Designing a minibinder for a bacterial helix-turn-helix transcriptional regulator

The target is a bacterial helix-turn-helix transcriptional regulator with this sequence: MDDKKTYSRSQAIYVISVAAELAGVHPQTLRVYERKGLLQPQRTAGNTRRYSDRDIEVLRRIQELTQEGMNLAGVMRIMELELEIAALNERYEKATSQLEVSLARLEEFASERERMALVPFKDVRRVRRAMKSDALEEAGRRRTFPSPPVDLT

The starting binder is: SDALERVLDEMDRKFVEVMGERLTRRSERAFRRFLREIDRRADEGPTSPQQLNLFFAIASPVLDEDDEELIDALVELVDELYVASRAALA

Predicted starting complex, target first:
């Protein structure tokens, strides 16, 4: 994939007149969309709005939604809901990842405790016979021991 | 049709109300020209952005672009026109 193409998608490079032409809307429409929260163009040091290719993608999405008769108020609600869904999905993935890490740590802790219950090397024969009957019961009891920390946010 | 004509007449009255003290002869003529274009293009079924582009093309030269509260109120009015005109033509 072209490094230049990936780099430029987030870069705010278009002035309002060019962004408006690319999106097929009047420049005032872009100012309205910004005030309503649909766009967040970057500002230069001179306070001039600059739009990215990602902003153009948002504008095309708005046109897709309106193409079948949806009014502006409806488009705003749909896009608001899409942002909420994306944020919720991100939180879900983060919570799931945190849960996986916590479960792995718990399993590692339980395994280390069982391994540390072994006696010194010099009595290995007697220990092998005893371990077969006792270790099976000990593993069962240790499994009922954990207090998992779960973060669902 | 008669339903659309009633919608356009109501929008003309609402424009005067929204403009308030900012109303000028030029802005009133511009909005009426916009309404005539909506009426003329009714069969084409313009989308919400196309109607807004038309509104700004006609009215932007006679409005204060920096009067953001007024602009936003007028955009809401144009959006109401879109919904009402679609319903009148259904």
């Amino acid at each position: 994939m072209d490094d230049k193409k990936t780099y430029s998608r987030s870069q705010a490079i278009y002035v309002i007149s060019v962004a408006a032409e690319l999106a097929g809307v009047h420049p005032q429409t872009l100012r309205v969309y910004e005030r309503k929260g649909l766009l967040q163009p970057q500002r230069t040091a001179g306070n001039t709005r600059r739009y990215s290719d990602r902003d153009i993608e948002v504008l095309r999405r708005i046109q897709e939604l309106t193409q079948e008769g949806m009014n502006l108020a409806g488009v705003m609600r749909i896009m608001e809901l899409e942002l909420e869904i994306a944020a919720l999905n991100e939180r879900y993935e983060k919570a799931t990842s945190q849960l996986e890490v916590s479960l792995a740590r718990l399993e590692e802790f339980a395994s280390e405790r069982e391994r540390m219950a072994l006696v010194p090397f010099k009595d290995v024969r007697r220990v092998r016979r005893a371990m077969k009957s006792d270790a099976l019961e000990e593993a069962g009891r240790r499994r009922t021991f954990p207090s998992p920390p779960v973060d669902l946010t | 049709s008669d339903a659309l004509e009633r919608v356009l007449d109501e929008m003309d009255r609402k424009f005067v109300e929204v403009m308030g003290e900012r109303l000028t002869r030029r802005s009133e003529r511009a909005f009426r020209r916009f309404l005539r274009e909506i009426d003329r293009r009714a069969d084409e079924g313009p989308t919400s952005p196309q109607q807004l582009n038309l509104f700004f093309a006609i009215a932007s030269p006679v409005l204060d672009e920096d009067d953001e509260e007024l602009i936003d109120a007028l955009v809401e009015l144009v959006d109401e026109l879109y919904v009402a005109s679609r319903a009148a033509l259904a």

All structures and binding changes here come from a computer model's assessment of each variant, not from measurement.

1. What happens with P49K/F56Y, given that binder Pro49 rests against target Thr66 and binder Phe56 against target His26 and Gln28? The variant is predicted to bind far worse than the starting design, which remains the incumbent. It cannot be placed reliably on the target, so the cost could lie in the new positive charge, the added hydroxyl or both.

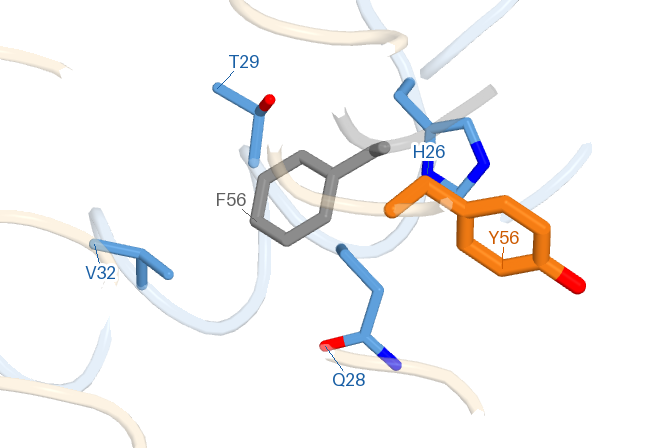
F56Y overlaid on the incumbent's pose near target His26, Gln28, Thr29 and Val32, with the old side chain gray, the new one orange and target residues blue. In every panel, a dashed line is a polar contact in that particular model; the discussion ignores those that don't recur across predictions.

2. How does A73Q/V75T fare in the binder's fourth helix, where Ala73 has no steady partner and Val75 touches target Val32? It is expected to reduce affinity sharply, and no dependable complex emerges. Threonine is shaped like valine but polar, so it may suit a hydrophobic contact poorly, although A73Q could also contribute.

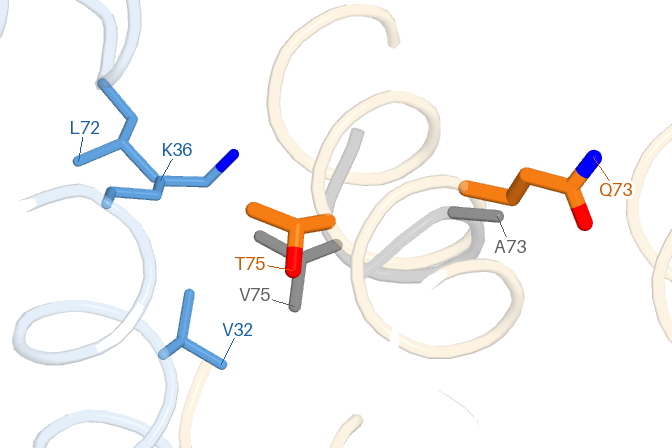
V75T and A73Q overlaid on the incumbent's pose, with target Val32, Lys36 and Leu72.

3. Binder Asn53 hydrogen-bonds to the target backbone at Gly24 and His26, Val75 meets target Val32, and Asp79 bonds to target Asn71 and the backbone of Leu72 and Ala73. What if N53Q/V75I/D79E adds one carbon to each? The mutations are predicted to destabilize the complex severely, leaving its arrangement uncertain. Hydrogen bonds to backbone demand precise spacing, which longer side chains may upset.

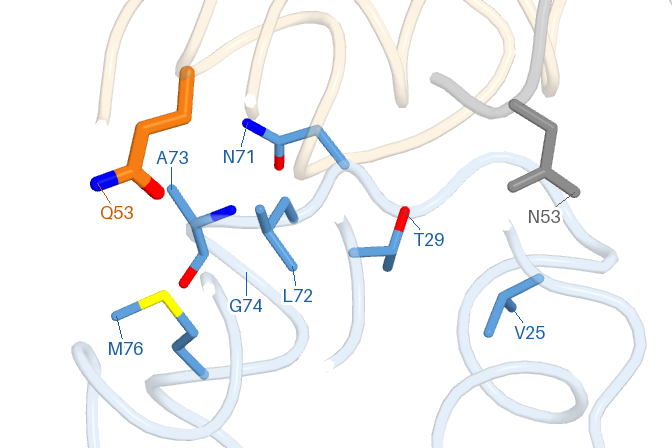
N53Q overlaid on the incumbent's pose, with target residues including Val25, Thr29 and Leu72.

4. What follows from P49G/E68Y, which replaces the proline beside target Thr66 and a glutamate that forms salt bridges with target Arg31 and Arg35? Predicted binding is much worse, with no trustworthy structure to inspect. Tyrosine lacks the charge that complements arginine, and glycine may loosen the binder's third helix.

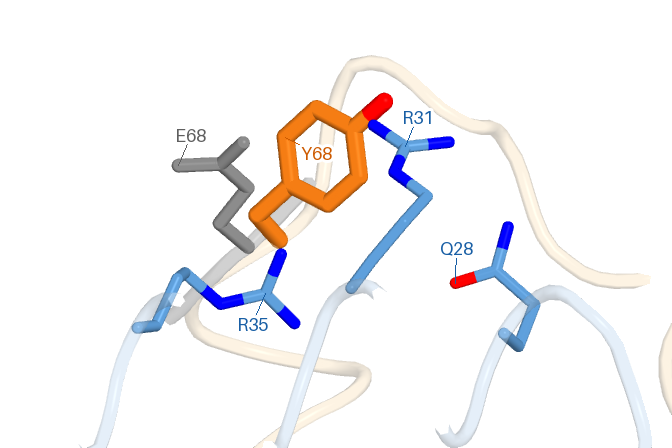
E68Y overlaid on the incumbent's pose, with target Gln28, Arg31 and Arg35.

5. Binder Ser48 grazes target Thr66 and Met70 through Leu72, Phe56 lies against target His26 and Gln28, and Glu68 pairs with the two target arginines. Does S48T/F56I/E68D help or hurt? A large loss of affinity is expected, and the binder's position becomes unclear. Trading a flat ring for a branched side chain may spoil the packing, but the three effects cannot be separated here.

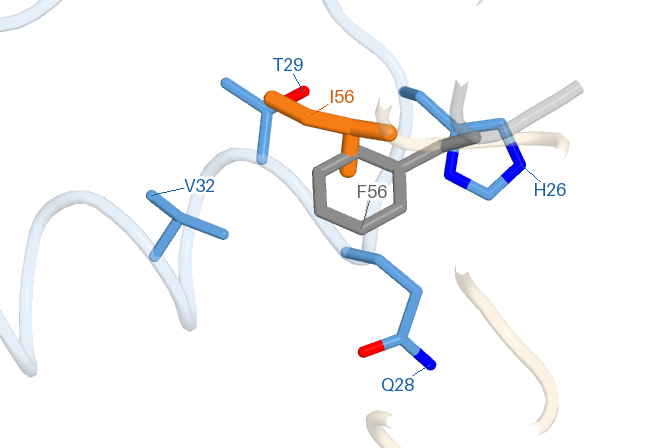
F56I with target His26, Gln28, Thr29 and Val32.

6. What does N53M/V75L do to a binder whose Asn53 bonds to the target backbone and whose Val75 touches target Val32? This pair is predicted to bind far worse and yields no reliable placement. Methionine cannot reproduce the amide's hydrogen bonds, a plausible cause, though leucine may also fit poorly.

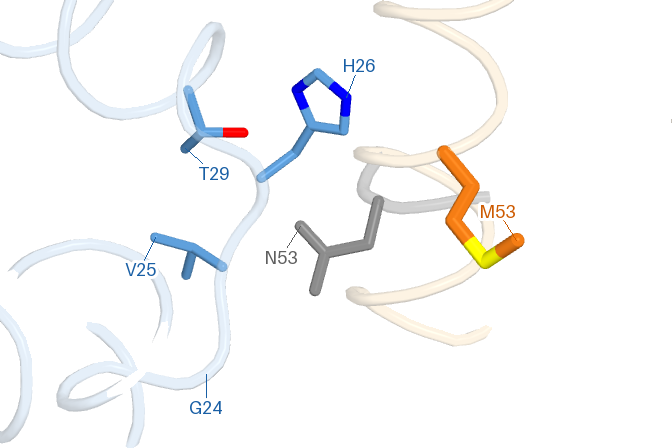
N53M overlaid on the incumbent's pose, with target Gly24, Val25, His26 and Thr29.

7. Glu65, in a binder loop, touches target Gln28, while binder Arg86 only brushes target Glu68 and Gly69. How does E65Q/R86F compare with the incumbent? It is predicted to bind worse. Gln65 adds a hydrogen bond to Gln28, and Phe86 finds no steady partner. Elsewhere, binder Asn53 and Phe56 gain contacts with target Thr29 and Val32, while binder Thr47 and Asp72 lose packing against target Gln67 and Arg35. These mixed changes do not clearly explain the result.

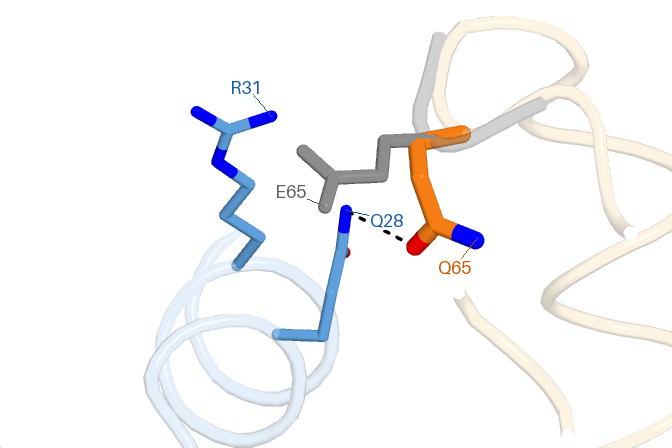
E65Q with target Gln28 and Arg31.

8. What comes of F56I/D72Y/D79T, which alters the ring against target His26 and Gln28, a salt bridge to target Arg35 and the hydrogen bonds to target Asn71 through Ala73? It is predicted to destabilize the complex greatly, and no new contacts can be trusted. Losing two carboxylates and an aromatic ring may weaken three patches at once.

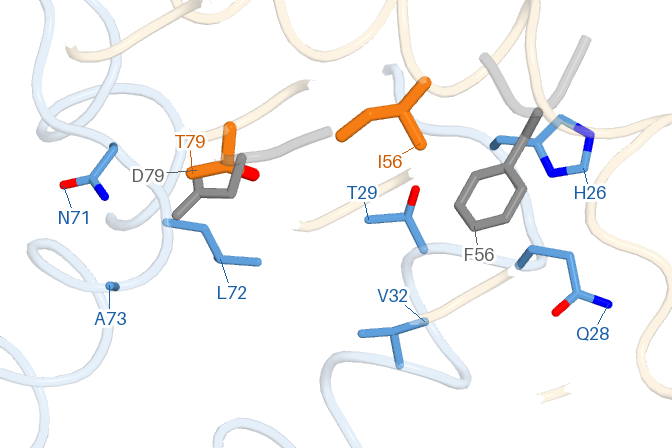
D79T and F56I overlaid on the incumbent's pose, with target residues including His26, Gln28, Asn71 and Leu72.

9. Neither Lys14 in the binder's first helix nor Asp43 in its second has a steady target contact. What does K14R/D43G do? The variant is predicted to bind better and becomes the incumbent, carrying both mutations forward. Neither new residue holds a contact either, so the interface offers no direct explanation.

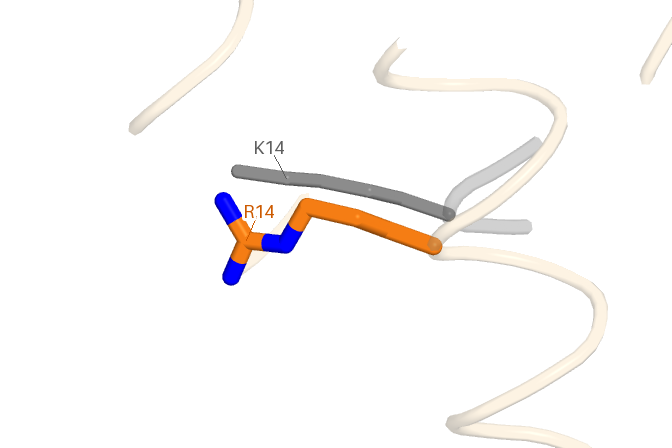
K14R, with no target residue close enough to be drawn.

10. In this incumbent, Pro49 touches target Thr66, Gln50 has no steady partner, and Glu65 hydrogen-bonds to target Gln28. What is the effect of P49E/Q50D/E65D? It is expected to enhance affinity greatly, and all three mutations join the incumbent. Glu49 lies against target Val25 and Thr66 and hydrogen-bonds to target Tyr33 and Gln63. Asp50 makes no lasting contact, while Asp65 touches Gln28 and forms a backbone hydrogen bond with target Arg31. Binder Ser48 now bonds to the backbone of target Met70, Leu52 meets target Leu72, and Asn53 trades its bond to target Gly24 for one to Thr29. Glutamate reaches polar groups that proline cannot bond with, which may explain the gain, although P49E is not tested alone.

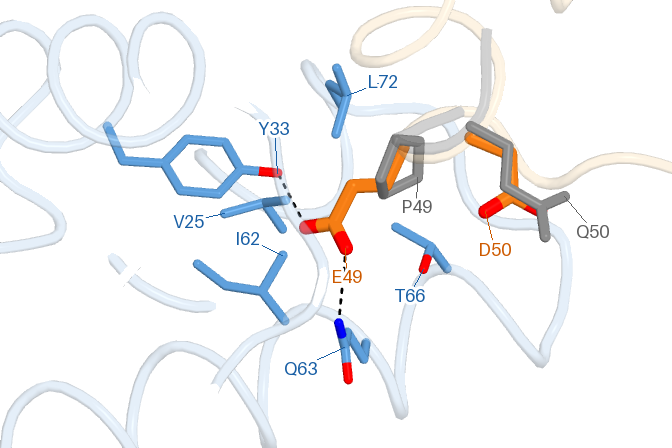
P49E and Q50D with target residues including Val25, Tyr33, Gln63 and Thr66.

11. Binder Leu52 touches target Leu72, Asn53 bonds to target His26 and Thr29, and Asp72 pairs with target Arg35. How does L52Y/N53W/D72N turn out? Binding is predicted to be far worse, with no settled geometry. Two bulky rings may crowd the interface, and asparagine gives up the charge needed for a salt bridge.

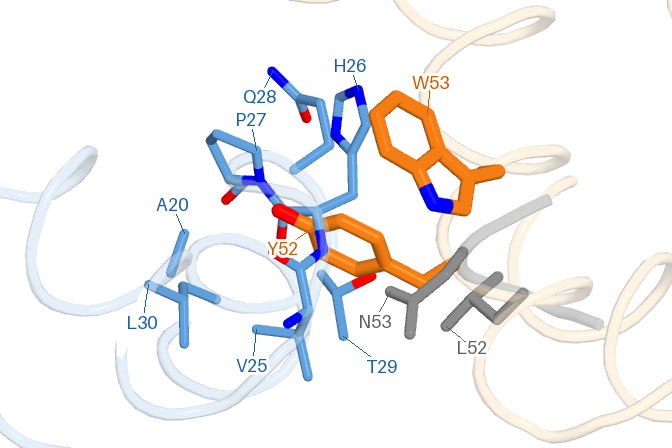
N53W and L52Y overlaid on the incumbent's pose, with target residues including Val25, His26 and Thr29.

12. What about N53M/F56Y, which changes that same asparagine and a ring now nestled among target His26, Gln28, Thr29 and Val32? Affinity is expected to fall steeply, and the binder cannot be positioned with confidence. Both mutations appear in earlier losing variants, suggesting that these sites prefer an amide and a plain ring, though neither mutation is isolated.

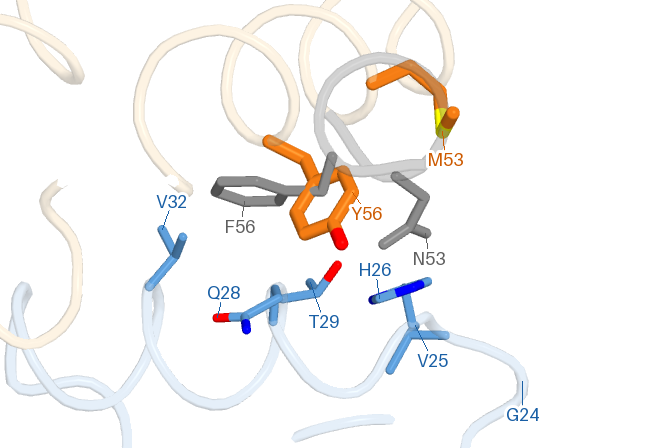
F56Y and N53M with target residues including His26, Gln28, Thr29 and Val32.

13. Binder Asp66 forms a salt bridge with target Arg31, and Ile71 skims target Gln28, Val32 and Arg35. What happens when F56H/D66Y/I71N changes both, along with the ring beside target His26? The variant is predicted to bind much worse and has no clear bound arrangement. Two hydrophobic side chains turn polar and a charge disappears, any of which could be responsible.

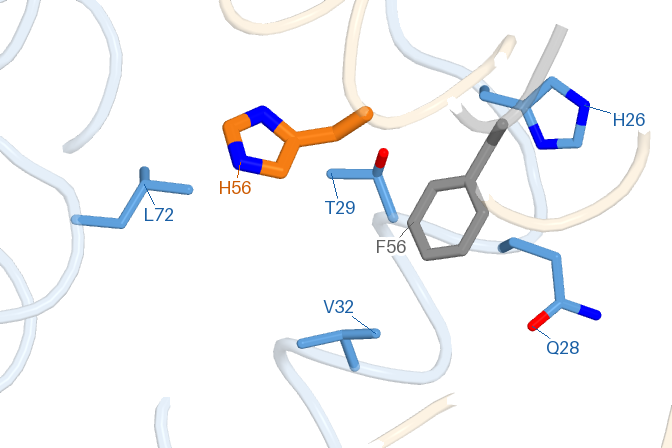
F56H overlaid on the incumbent's pose, with target residues including His26, Gln28 and Val32.

14. Binder Arg14 has no steady partner, Asp65 contacts target Gln28 and Arg31, and Glu68 bridges target Arg31 and Arg35. Where does R14K/D65E/E68D land? Predicted binding is about the same, and the incumbent stays. Lys14 remains without a partner, Glu65 makes backbone hydrogen bonds with Gln28 and Arg31, and Asp68 keeps both salt bridges. The flexible arginines probably accommodate either length of acid.

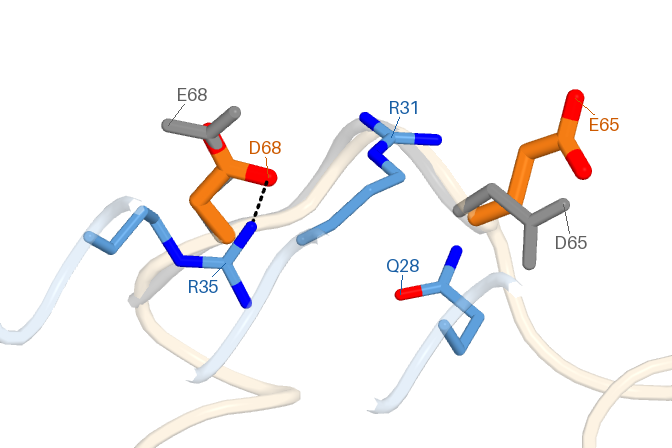
E68D and D65E with target Gln28, Arg31 and Arg35.

15. How does the complex respond to N53S/D72Q/V75L, at binder positions that bond to target His26 and Thr29, pair with target Arg35 and touch target Val32? The mutations are predicted to destabilize it badly, leaving no credible structure. Serine may be too short, glutamine is uncharged and leucine is bulkier than valine, so several causes are possible.

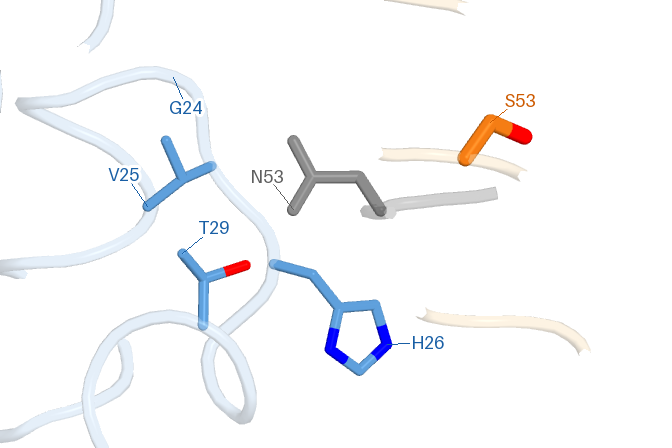
N53S with target Gly24, Val25, His26 and Thr29.

16. What does F56Y/D72P do, replacing the ring among target His26, Gln28, Thr29 and Val32 and an acid paired with target Arg35? It is expected to reduce affinity heavily, and the contacts cannot be resolved. Proline removes the charge and may distort the binder's fourth helix, which obscures any effect of the tyrosine.

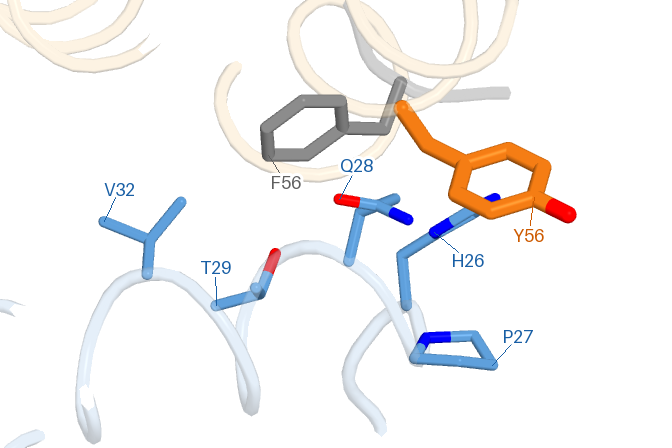
F56Y overlaid on the incumbent's pose, with target His26 through Thr29 and Val32.

17. Binder Ser48 bonds to the backbone of target Met70, Ser60 lightly touches target His26 and Gln28, and Ile71 grazes target Gln28, Val32 and Arg35. What results from S48I/S60E/I71W? Much worse binding is predicted, without a reliable fit. Isoleucine lacks serine's hydroxyl, and the larger residues at 60 and 71 may not have room.

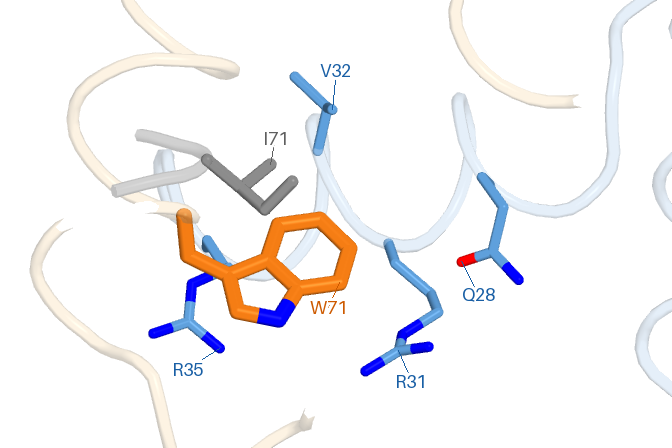
I71W with target Gln28, Arg31, Val32 and Arg35.

18. What if D65E/E68D swaps the acids facing target Gln28, Arg31 and Arg35 while binder Arg14 stays? Affinity is expected to be essentially unchanged, so the incumbent is kept. Glu65 makes a backbone hydrogen bond with Gln28, and Asp68 pairs only with Arg35. The resemblance to variant 14 suggests that lysine and arginine serve equally at position 14, hinting that D43G matters more in variant 9.

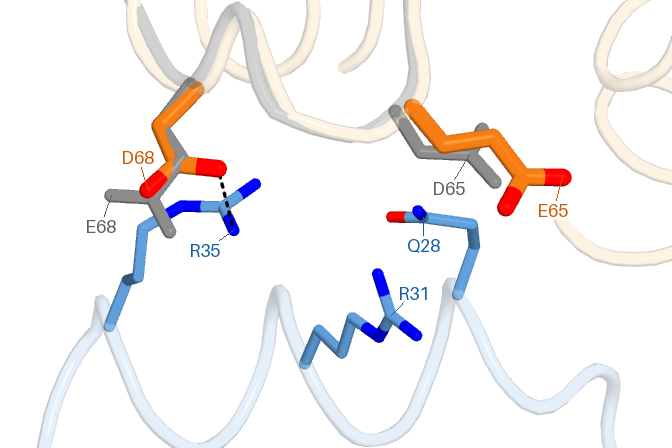
E68D and D65E beside target Gln28, Arg31 and Arg35.

The best design overall carries K14R/D43G/P49E/Q50D/E65D and is predicted to bind far better than the start, with a confidently modelled interface. Its sequence is: SDALERVLDEMDRRFVEVMGERLTRRSERAFRRFLREIDRRAGEGPTSEDQLNLFFAIASPVLDDDDEELIDALVELVDELYVASRAALA

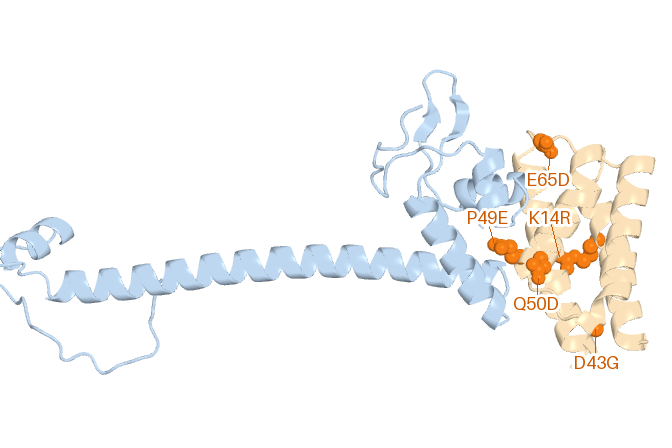
The whole final complex, with the target pale blue, the binder pale orange and side chains that differ from the start as orange spheres.

On the binder's third helix, the predictions favor well-placed polar groups beside hydrophobic packing. Ser48 and Asn53 bond to target backbone, Glu49 reaches target Tyr33 and Gln63, Leu52 meets target Leu72, and the plain ring of Phe56 covers target His26, Gln28, Thr29 and Val32.

In the following loop and fourth helix, they favor acids at binder positions 65, 66, 68 and 72 facing target Arg31 and Arg35, with either length tolerated when 65 and 68 are swapped together. The best design also keeps a compact Val75 against target Val32, and Asp79 and Tyr82 bonded to the target stretch from Gly69 to Ala73.

The predictions disfavor variants that remove those negative charges, replace binder Asn53, Phe56, Val75 or Asp79, or bring bulky rings or a mid-helix proline into the interface. Because every variant combines mutations, these warnings apply most firmly to the combinations tried.